A tryptophan on a strand of the target, flanked by leucine, isoleucine and phenylalanine side chains, is the landmark of this binding site. The target is an MPN domain-containing protein from a Candidatus Bathyarchaeota archaeon, and the binder is a 75-residue minibinder with three helices. Every structure and every change in binding here comes from prediction, not measurement.

Target sequence: MMPVVIPNNVLEKIRIQLNVPYEQIGLLIGGVSNGQLIISDAISGTYGASRSISVFSPEVLAEIADDIINGRITGRIVGWYHSHLGTGIFMSPIDIETHMRLQQFSNEIVAMIVDTSINQFGIFTYDPRLGCLTQIPEEYIIIV

Starting binder: MFDFSDEFNDLIFLLFLKFKELFERGGDFSIDDIEVFLSYYASRHGVDEEEFEEMFEFVKKEVEDFLEDLRRLRR

The predicted pose of the binder on its target:
């Protein structure tokens, strides 16, 4: 199981982005270094100042795509996150299928579930030994 | 398996998350949405017509398979 390193300021950025009364989704940015997955940034699905109920509006997608193409995002997409509003830390069948498809285009990606009602999060990754997504044990999550 | 550029793979990642959100919220999906999204990429990287068609057919197939799997899970 590869350790995941996440700076406290990135966790705070995610917490701020998810401080709304509805489920949200976003991107985890980073890369692999010295056998560790480094999460160095997070990009909200309502990226930018024009927040709306609609996640991944055409404007938000265009902004993120332009930033990727022009190198304004330092690092690669290494995962995704989304919020639950009191239902707990788990991945639905749709979340699992989505993650498995995303994994076809990138190695070593994670899914972060944040439950804002209980102020908890979990990180899931594919375990090839088990053949399924598993939650990364807390001892492998390094907050710096 | 599919070894496109890092930027293309990141854009595909983004596209899949968009379609997941559309699916969960009951939004409309159309093949035209894929073409519009890929045209943005192609215009910035100078992709010729033949290469664009190959990219489009690949992404279309992947998206259609993905959405069909999601529909099966909802049943």
């Amino acid at each position: 199981m590869m350790p995941v390193v996440i700076p406290n300021n990135v966790l705070e950025k995610i917490r701020i982005q998810l401080n709304v009364p509805y489920e949200q989704i976003g991107l985890l940015i980073g890369g692999v270094s010295n056998g560790q997955l480094i999460i160095s940034d997070a990009i909200s699905g309502t990226y930018g100042a024009s927040r709306s109920i609609s996640v991944f509006s055409p404007e938000v997608l265009a902004e993120i795509a332009d930033d990727i193409i022009n190198g304004r995002i330092t690092g690669r997409i290494v995962g995704w996150y989304h919020s639950h509003l009191g239902t707990g830390i788990f991945m639905s069948p749709i979340d699992i299928e989505t993650h498995m498809r995303l994994q076809q285009f990138s190695n070593e990606i994670v899914a972060m579930i944040v439950d804002t009602s209980i102020n908890q999060f979990g990180i899931f990754t594919y375990d090839p030994r088990l053949g399924c997504l598993t939650q990364i044990p807390e001892e492998y999550i390094i907050i710096v | 398996m599919f070894d496109f550029s890092d930027e293309f793979n990141d854009l595909i990642f983004l596209l899949f998350l968009k379609f997941k959100e559309l699916f969960e919220r009951g939004g409309d999906f159309s093949i035209d949405d894929i073409e519009v999204f890929l045209s943005y990429y192609a215009s910035r990287h100078g992709v010729d017509e033949e290469e664009f068609e190959e990219m489009f057919e690949f992404v279309k197939k992947e998206v259609e398979d993905f959405l069909e799997d999601l529909r099966r899970l909802r049943r």

Binder helix 1 lies across the hydrophobic patch around that tryptophan, the target's Trp80. Helix 2 meets the target helix bearing Leu61 and Ile69, while helix 3 meets the one bearing Ile94 and Arg101. Each candidate mutates the binder and is compared with the parent sequence, the best design so far.

## Candidate 1

With Asp10Glu/Leu11Phe/Phe16Ala/Leu70Val, predicted binding suffers badly. No reliable bound arrangement emerges. In the parent, Asp10 pairs with the target's Arg76, and the other three residues cover hydrophobic surface. Shrinking Phe16 and Leu70 may leave gaps, but no single mutation can be blamed.

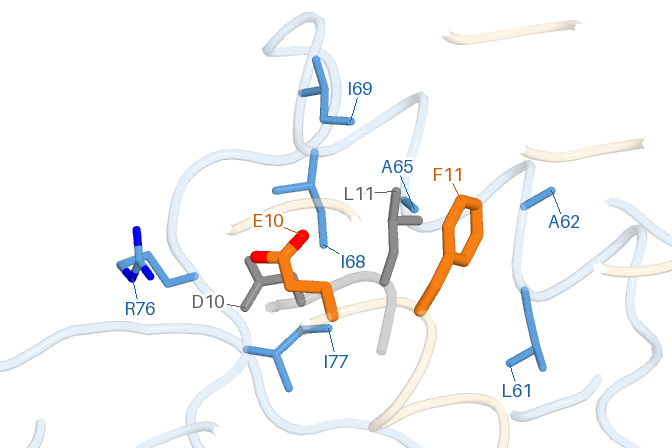
Asp10Glu and Leu11Phe near Ala65, Ile69 and Arg76, with old side chains gray, new ones orange and target residues blue. These views use one predicted model apiece and draw its polar contacts as dashes; the text follows the consensus of the predictions, so the two can differ.

## Candidate 2

The modelled interface after Asp6Glu/Glu7Pro/Asp10Ile/Phe16Met is plausibly as stable as before. Both salt bridges to the target's Arg76 disappear, and Met16 keeps only Leu102 of its target neighbors. Ile10, however, lies against the target's Ala65, Ile68 and Ile77, and Pro7 reaches Ile69, so new nonpolar contact may offset the losses.

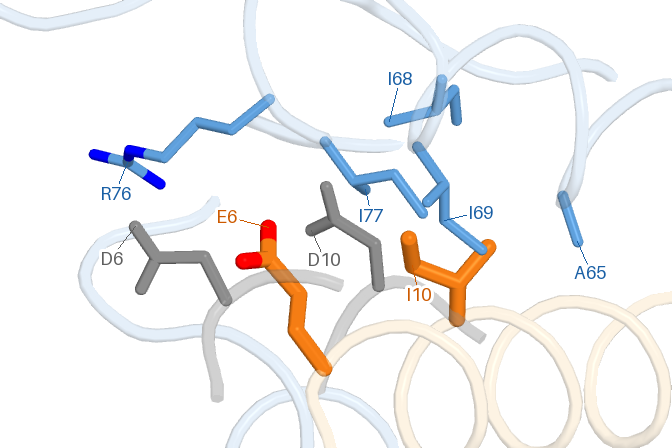
Asp10Ile and Asp6Glu near the target's Ile68, Arg76 and Ile77.

## Candidate 3

If Phe13Tyr/Glu21Gln/Glu62Asp/Leu70Arg is tested, it is predicted to come out far behind the parent sequence. The binder finds no convincing placement. Phe13 normally sits among the target's Leu27, Ile77, Trp80 and Leu102, where a hydroxyl could be costly to bury. Arg70 also puts charge where leucine covered the target's Ile94.

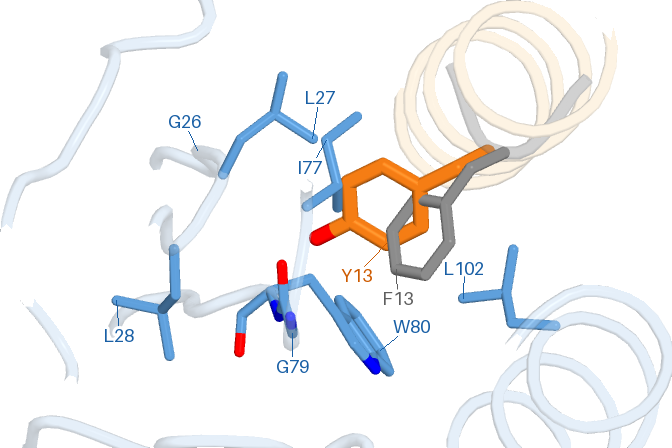
Phe13Tyr, laid onto the parent's pose, among the target's Leu27, Ile77, Trp80 and Leu102.

## Candidate 4

One would expect the Val36Arg variant to bind about as tightly as its parent. Neither side chain makes lasting contact with the target, which probably explains the indifference.

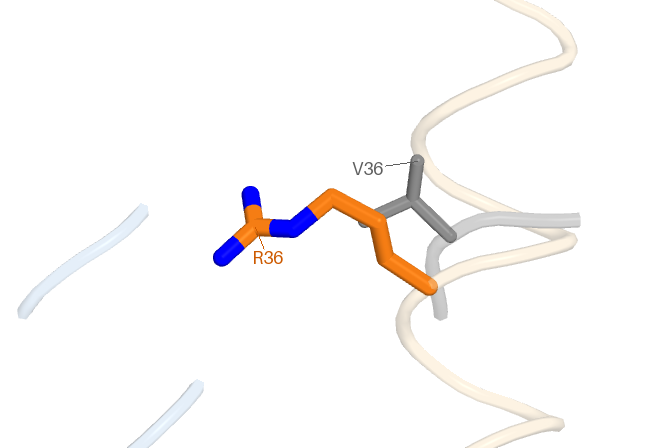
Val36Arg, with no target residue close enough to be drawn.

## Candidate 5

For Lys18Leu, predicted binding is essentially unaffected. Leucine keeps the contact with the target's Leu61 and adds Ser57 and Pro58. Some contacts elsewhere fall away, so the wider local coverage brings no evident net gain.

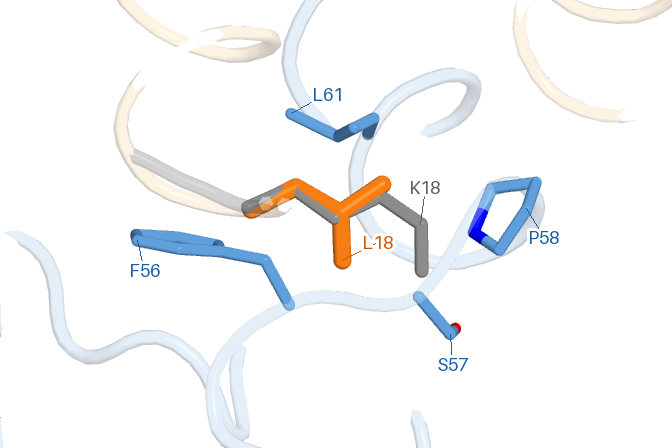
Lys18Leu beside the target's Ser57, Pro58 and Leu61.

## Candidate 6

After Asp6Glu/Phe58Ile/Leu70Phe/Leu73Ile, the computed interface is plausibly much less stable. Ile58 loses touch with the target's Phe105, while the other mutated positions keep their partners. These contacts hardly explain so large a drop; altered packing of helix 3 is one possibility.

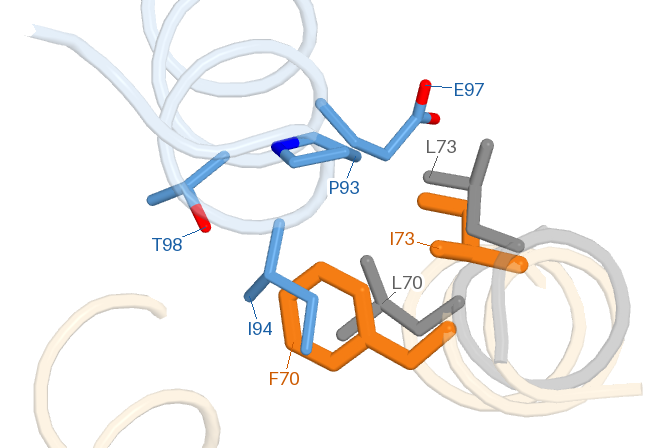
Leu73Ile and Leu70Phe against the target's Pro93, Ile94 and Glu97.

## Candidate 7

Phe13Trp/Leu70Ser/Leu73Trp/Arg74Lys should, by prediction, fall far behind the parent. No dependable complex is modelled. Tryptophan may be too large for the pocket that holds Phe13, and serine offers little to cover the target's Ile94, though these effects cannot be separated.

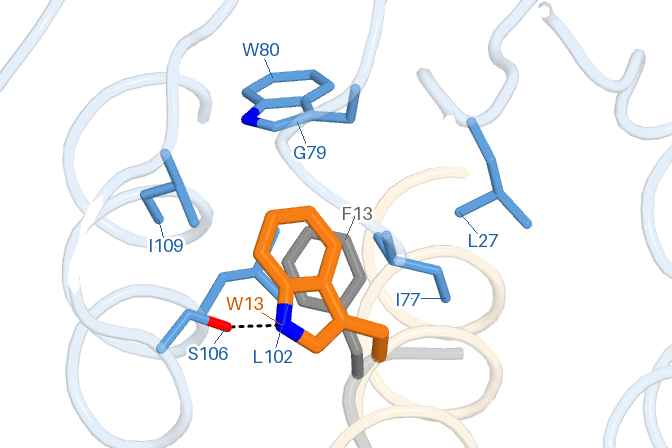
Phe13Trp among the target's Leu27, Ile77, Trp80 and Leu102.

## Candidate 8

One would expect Glu7Arg/Leu17Met/Lys20Leu/Leu70Asp to bind far more weakly than the parent. Its placement on the target is unresolved. Leu20 cannot form lysine's salt bridge to the target's Asp95, and Asp70 would put negative charge beside the target's Glu97. Either could contribute.

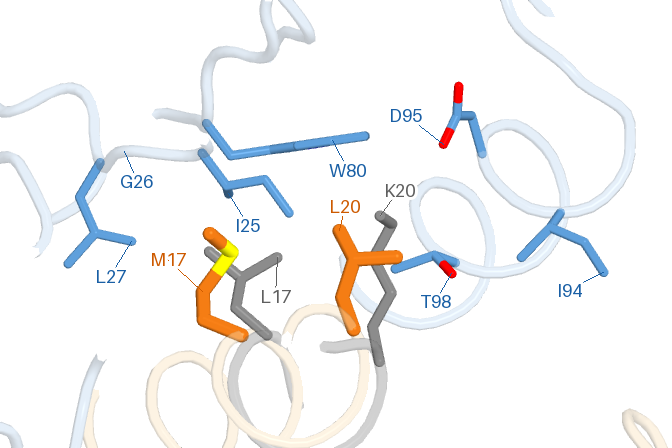
Leu17Met and Lys20Leu near the target's Trp80, Ile94 and Asp95.

## Candidate 9

With Asn9Leu/Phe13Met/Lys18Ile/Tyr41Lys, computed binding holds about steady. Met13 retains the target's Ile77 and Leu102 but loses Leu27 and Trp80, suggesting that a flexible nonpolar chain can partly stand in for the ring. Lys41 gains a salt bridge to the target's Asp66, which may compensate.

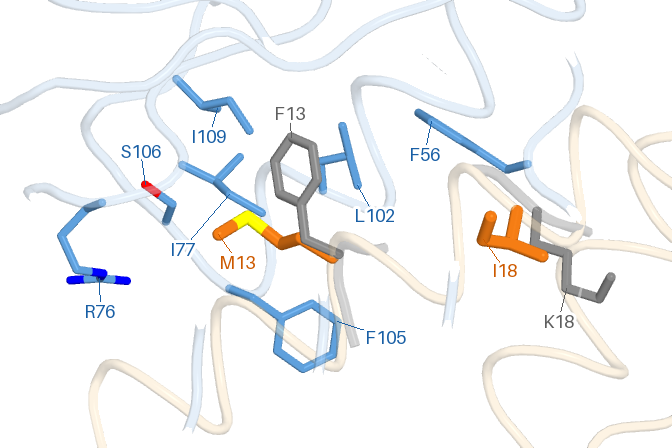
Phe13Met and Lys18Ile near the target's Phe56, Ile77 and Leu102.

## Candidate 10

The predicted interface after Phe37Val is plausibly more stable. Phenylalanine touched only the target's Leu61, whereas valine reaches both Leu61 and Ala65. The smaller side chain may let helix 2 settle more snugly. Nearby, binder Lys18 shifts from the target's Leu61 to Phe56. This candidate becomes the parent sequence.

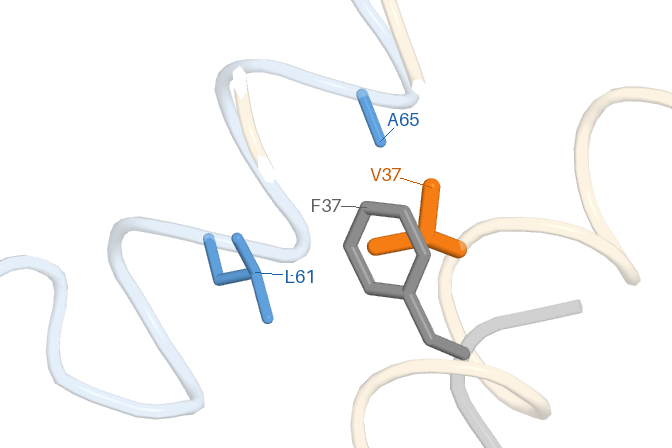
Phe37Val against the target's Leu61 and Ala65.

## Candidate 11

If tested, Phe2Ser/Leu11Asp/Leu14Tyr/Glu24Trp is expected to trail the new parent by a wide margin. The prediction gives no trustworthy complex. Asp11 would place charge against the target's Ala65, Ile68 and Ile69, and Tyr14 may crowd the space by Phe56 and Ile64. Both are plausible causes.

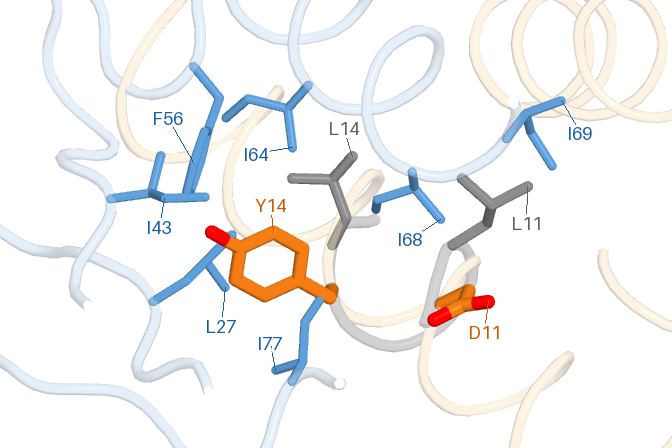
Leu14Tyr and Leu11Asp, laid onto the parent's pose, near the target's Phe56, Ile64, Ile68 and Ile69.

## Candidate 12

One would expect Arg44Lys to bind just as tightly as the parent. Lysine preserves the positive charge and the contact with the target's Ile69, adding a hydrogen bond to that residue's backbone. Either long basic side chain seems to serve.

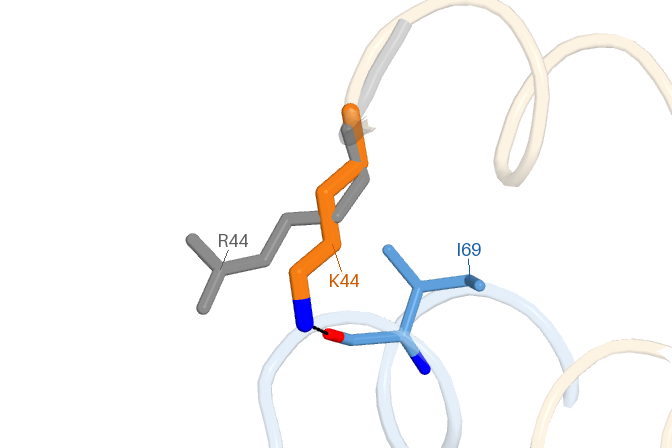
Arg44Lys beside the target's Ile69.

## Candidate 13

On the matter of Glu24Asp, predicted binding hardly moves. The shorter side chain withdraws from the target's Ile94, but also from the like charge of Asp95. A small loss and a small relief may cancel.

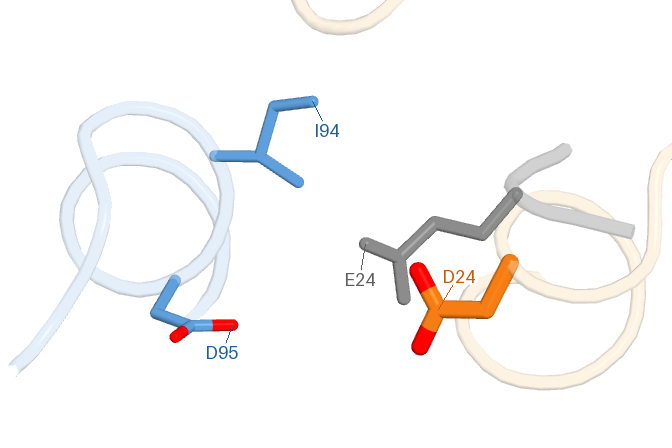
Glu24Asp near the target's Ile94 and Asp95.

## Candidate 14

After Lys18Ile, the modelled interface is plausibly less stable. Isoleucine touches the target's Phe56 and Leu61 but gives up the hydrogen bond Lys18 makes to the Phe56 backbone. That bond is absent from the starting design, which may explain why nonpolar residues here were tolerated in candidates 5 and 9.

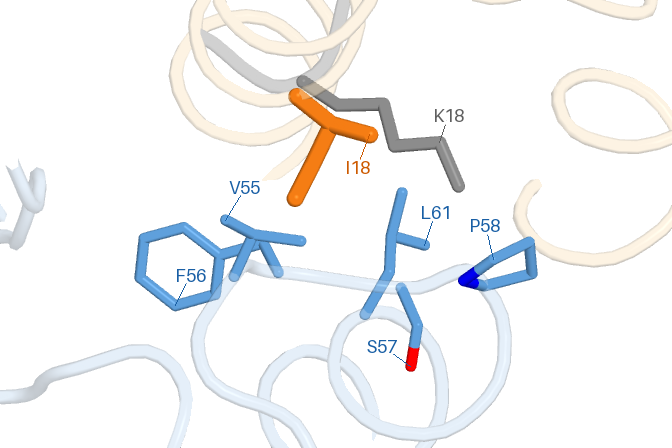
Lys18Ile beside the target's Phe56 and Leu61.

## Candidate 15

Tested alone, Asp10Ile is predicted to come out level with the parent. Isoleucine adds the target's Ala65 and Ile69 to the existing contacts with Ile68 and Ile77, while binder positions 6 and 10 both lose their salt bridges to the target's Arg76. As in candidate 2, this looks like an even trade.

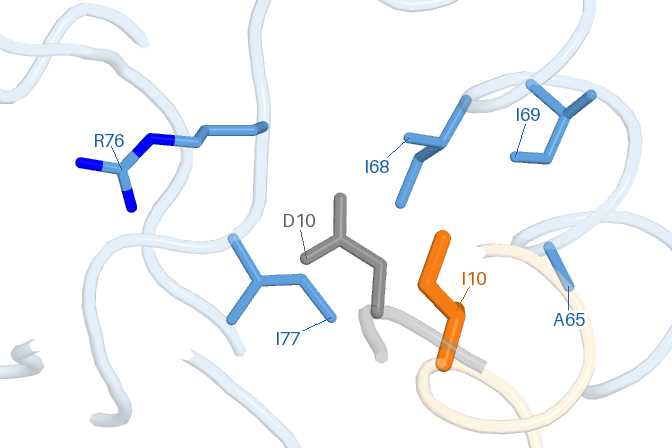
Asp10Ile among the target's Ala65, Ile68, Ile69, Arg76 and Ile77.

## Candidate 16

One would expect Val36Arg, now on the Val37 parent, to leave binding about where it is. Valine only grazes the target's Ala62, and arginine just brushes Pro58 and Ala62. The position appears peripheral.

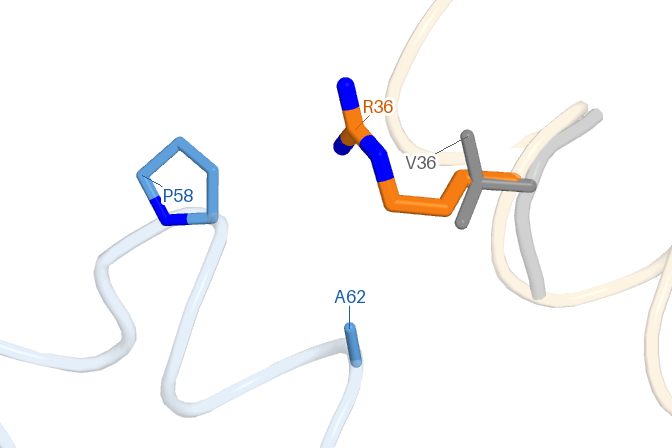
Val36Arg near the target's Pro58 and Ala62.

## Candidate 17

With Phe66Leu, predicted binding is much the same. Leucine still rests against the target's Thr98 and Arg101, although a backbone hydrogen bond between binder Asp65 and that arginine is lost. An aromatic ring seems unnecessary here.

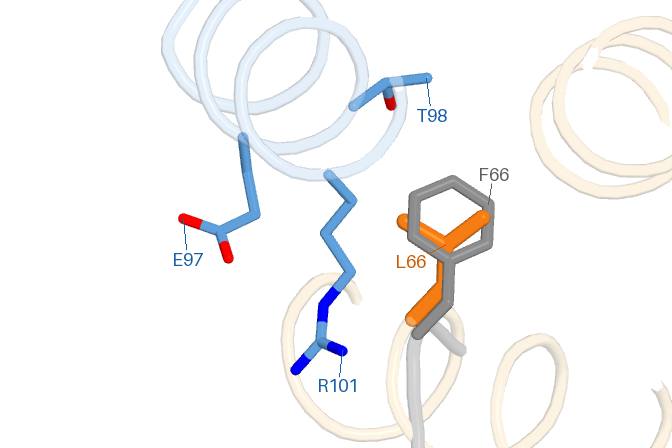
Phe66Leu against the target's Thr98 and Arg101.

## Candidate 18

The computed interface after Asp10Trp/Phe16Leu/Leu17Phe/Arg74Gln is plausibly less stable. Phe17 extends its reach to the target's Ile25, Gly26 and Leu27, but Trp10 gives up Ile68 and the Arg76 salt bridge, and Leu16 loses Leu102. Wider contact at one position does not guarantee a better overall fit.

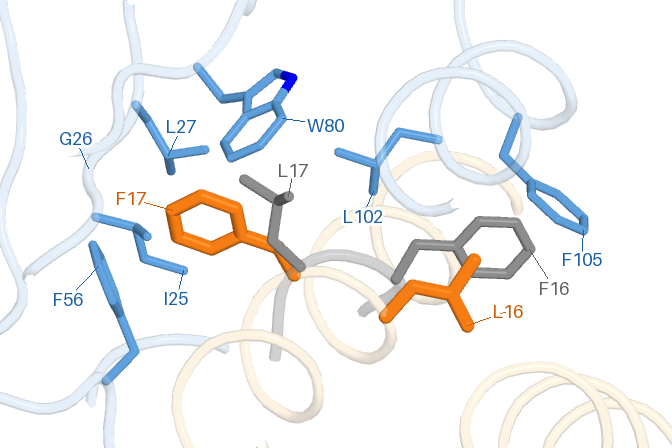
Leu17Phe and Phe16Leu near the target's Leu27, Trp80, Leu102 and Phe105.

## Candidate 19

If Asp10Ile/Leu11Tyr/Lys20Arg/Glu21Gln is tested, it is predicted to come out ahead of the parent. Arg20 keeps the salt bridge to the target's Asp95, adds a hydrogen bond to Thr98 and reaches Ile25. Gln21, whose amide can both donate and accept, hydrogen-bonds to the target's Gln24 and the backbone of Ser54 and Phe56. Tyr11 trades the target's Ile68 for Ala62, while Ile10 covers Ile68 and gives up Arg76.

Asp10Ile alone was neutral, so the gain probably involves the other mutations, but none is isolated. All four are carried forward.

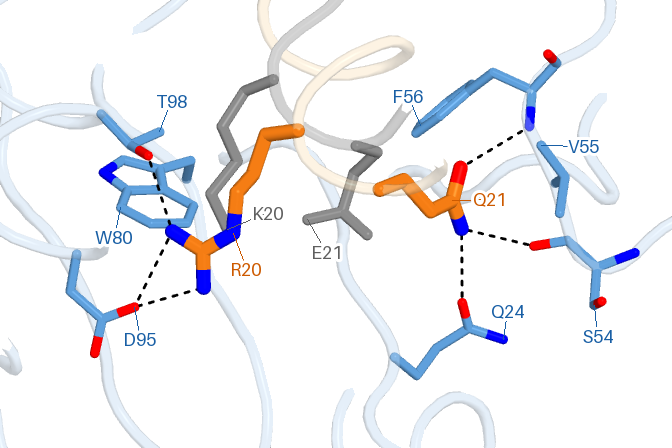
Lys20Arg and Glu21Gln near the target's Gln24, Ser54, Phe56, Asp95 and Thr98.

## The final design

Candidate 19 is the best overall. It carries Asp10Ile/Leu11Tyr/Lys20Arg/Glu21Gln/Phe37Val and is predicted to bind far better than the start, with a confidently modelled interface.

Final binder: MFDFSDEFNIYIFLLFLKFRQLFERGGDFSIDDIEVVLSYYASRHGVDEEEFEEMFEFVKKEVEDFLEDLRRLRR

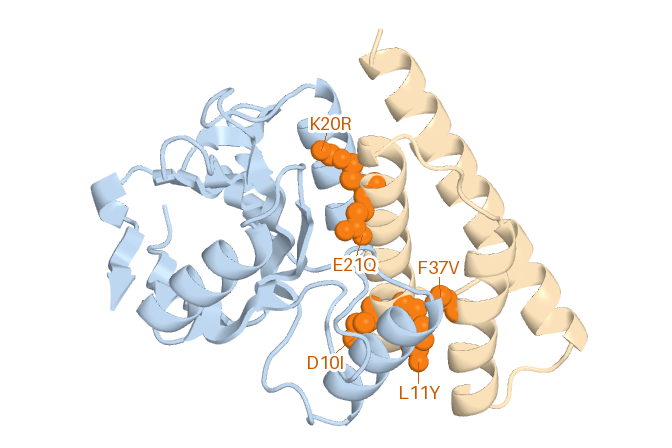
The final complex, with the target pale blue, the binder pale orange and side chains that differ from the start as orange spheres.

## What this target wants

The predictions favor a hydrophobic face on binder helix 1, with Phe13, Leu14 and Leu17 covering the target's Leu27, Phe56, Ile77 and Trp80, and Ile10 and Tyr11 lying along its Ala65 helix. Beside this face they favor polar side chains with specific partners: Lys18 and Gln21 for the target backbone around Phe56, and Arg20 for its Asp95 and Thr98. On helix 2, position 37 does better with valine than phenylalanine, while position 36 is permissive.

On helix 3, the favored design keeps Leu70 and Leu73 against the target's Ile94, and acidic residues 62 and 69 beside its Arg101. Every candidate that replaces Leu70 is predicted to do far worse, although always with other mutations present. With the same caveat, the predictions argue against rings larger than phenylalanine at 13, charge at 11, tyrosine at 14 and loss of the positive charge at 20.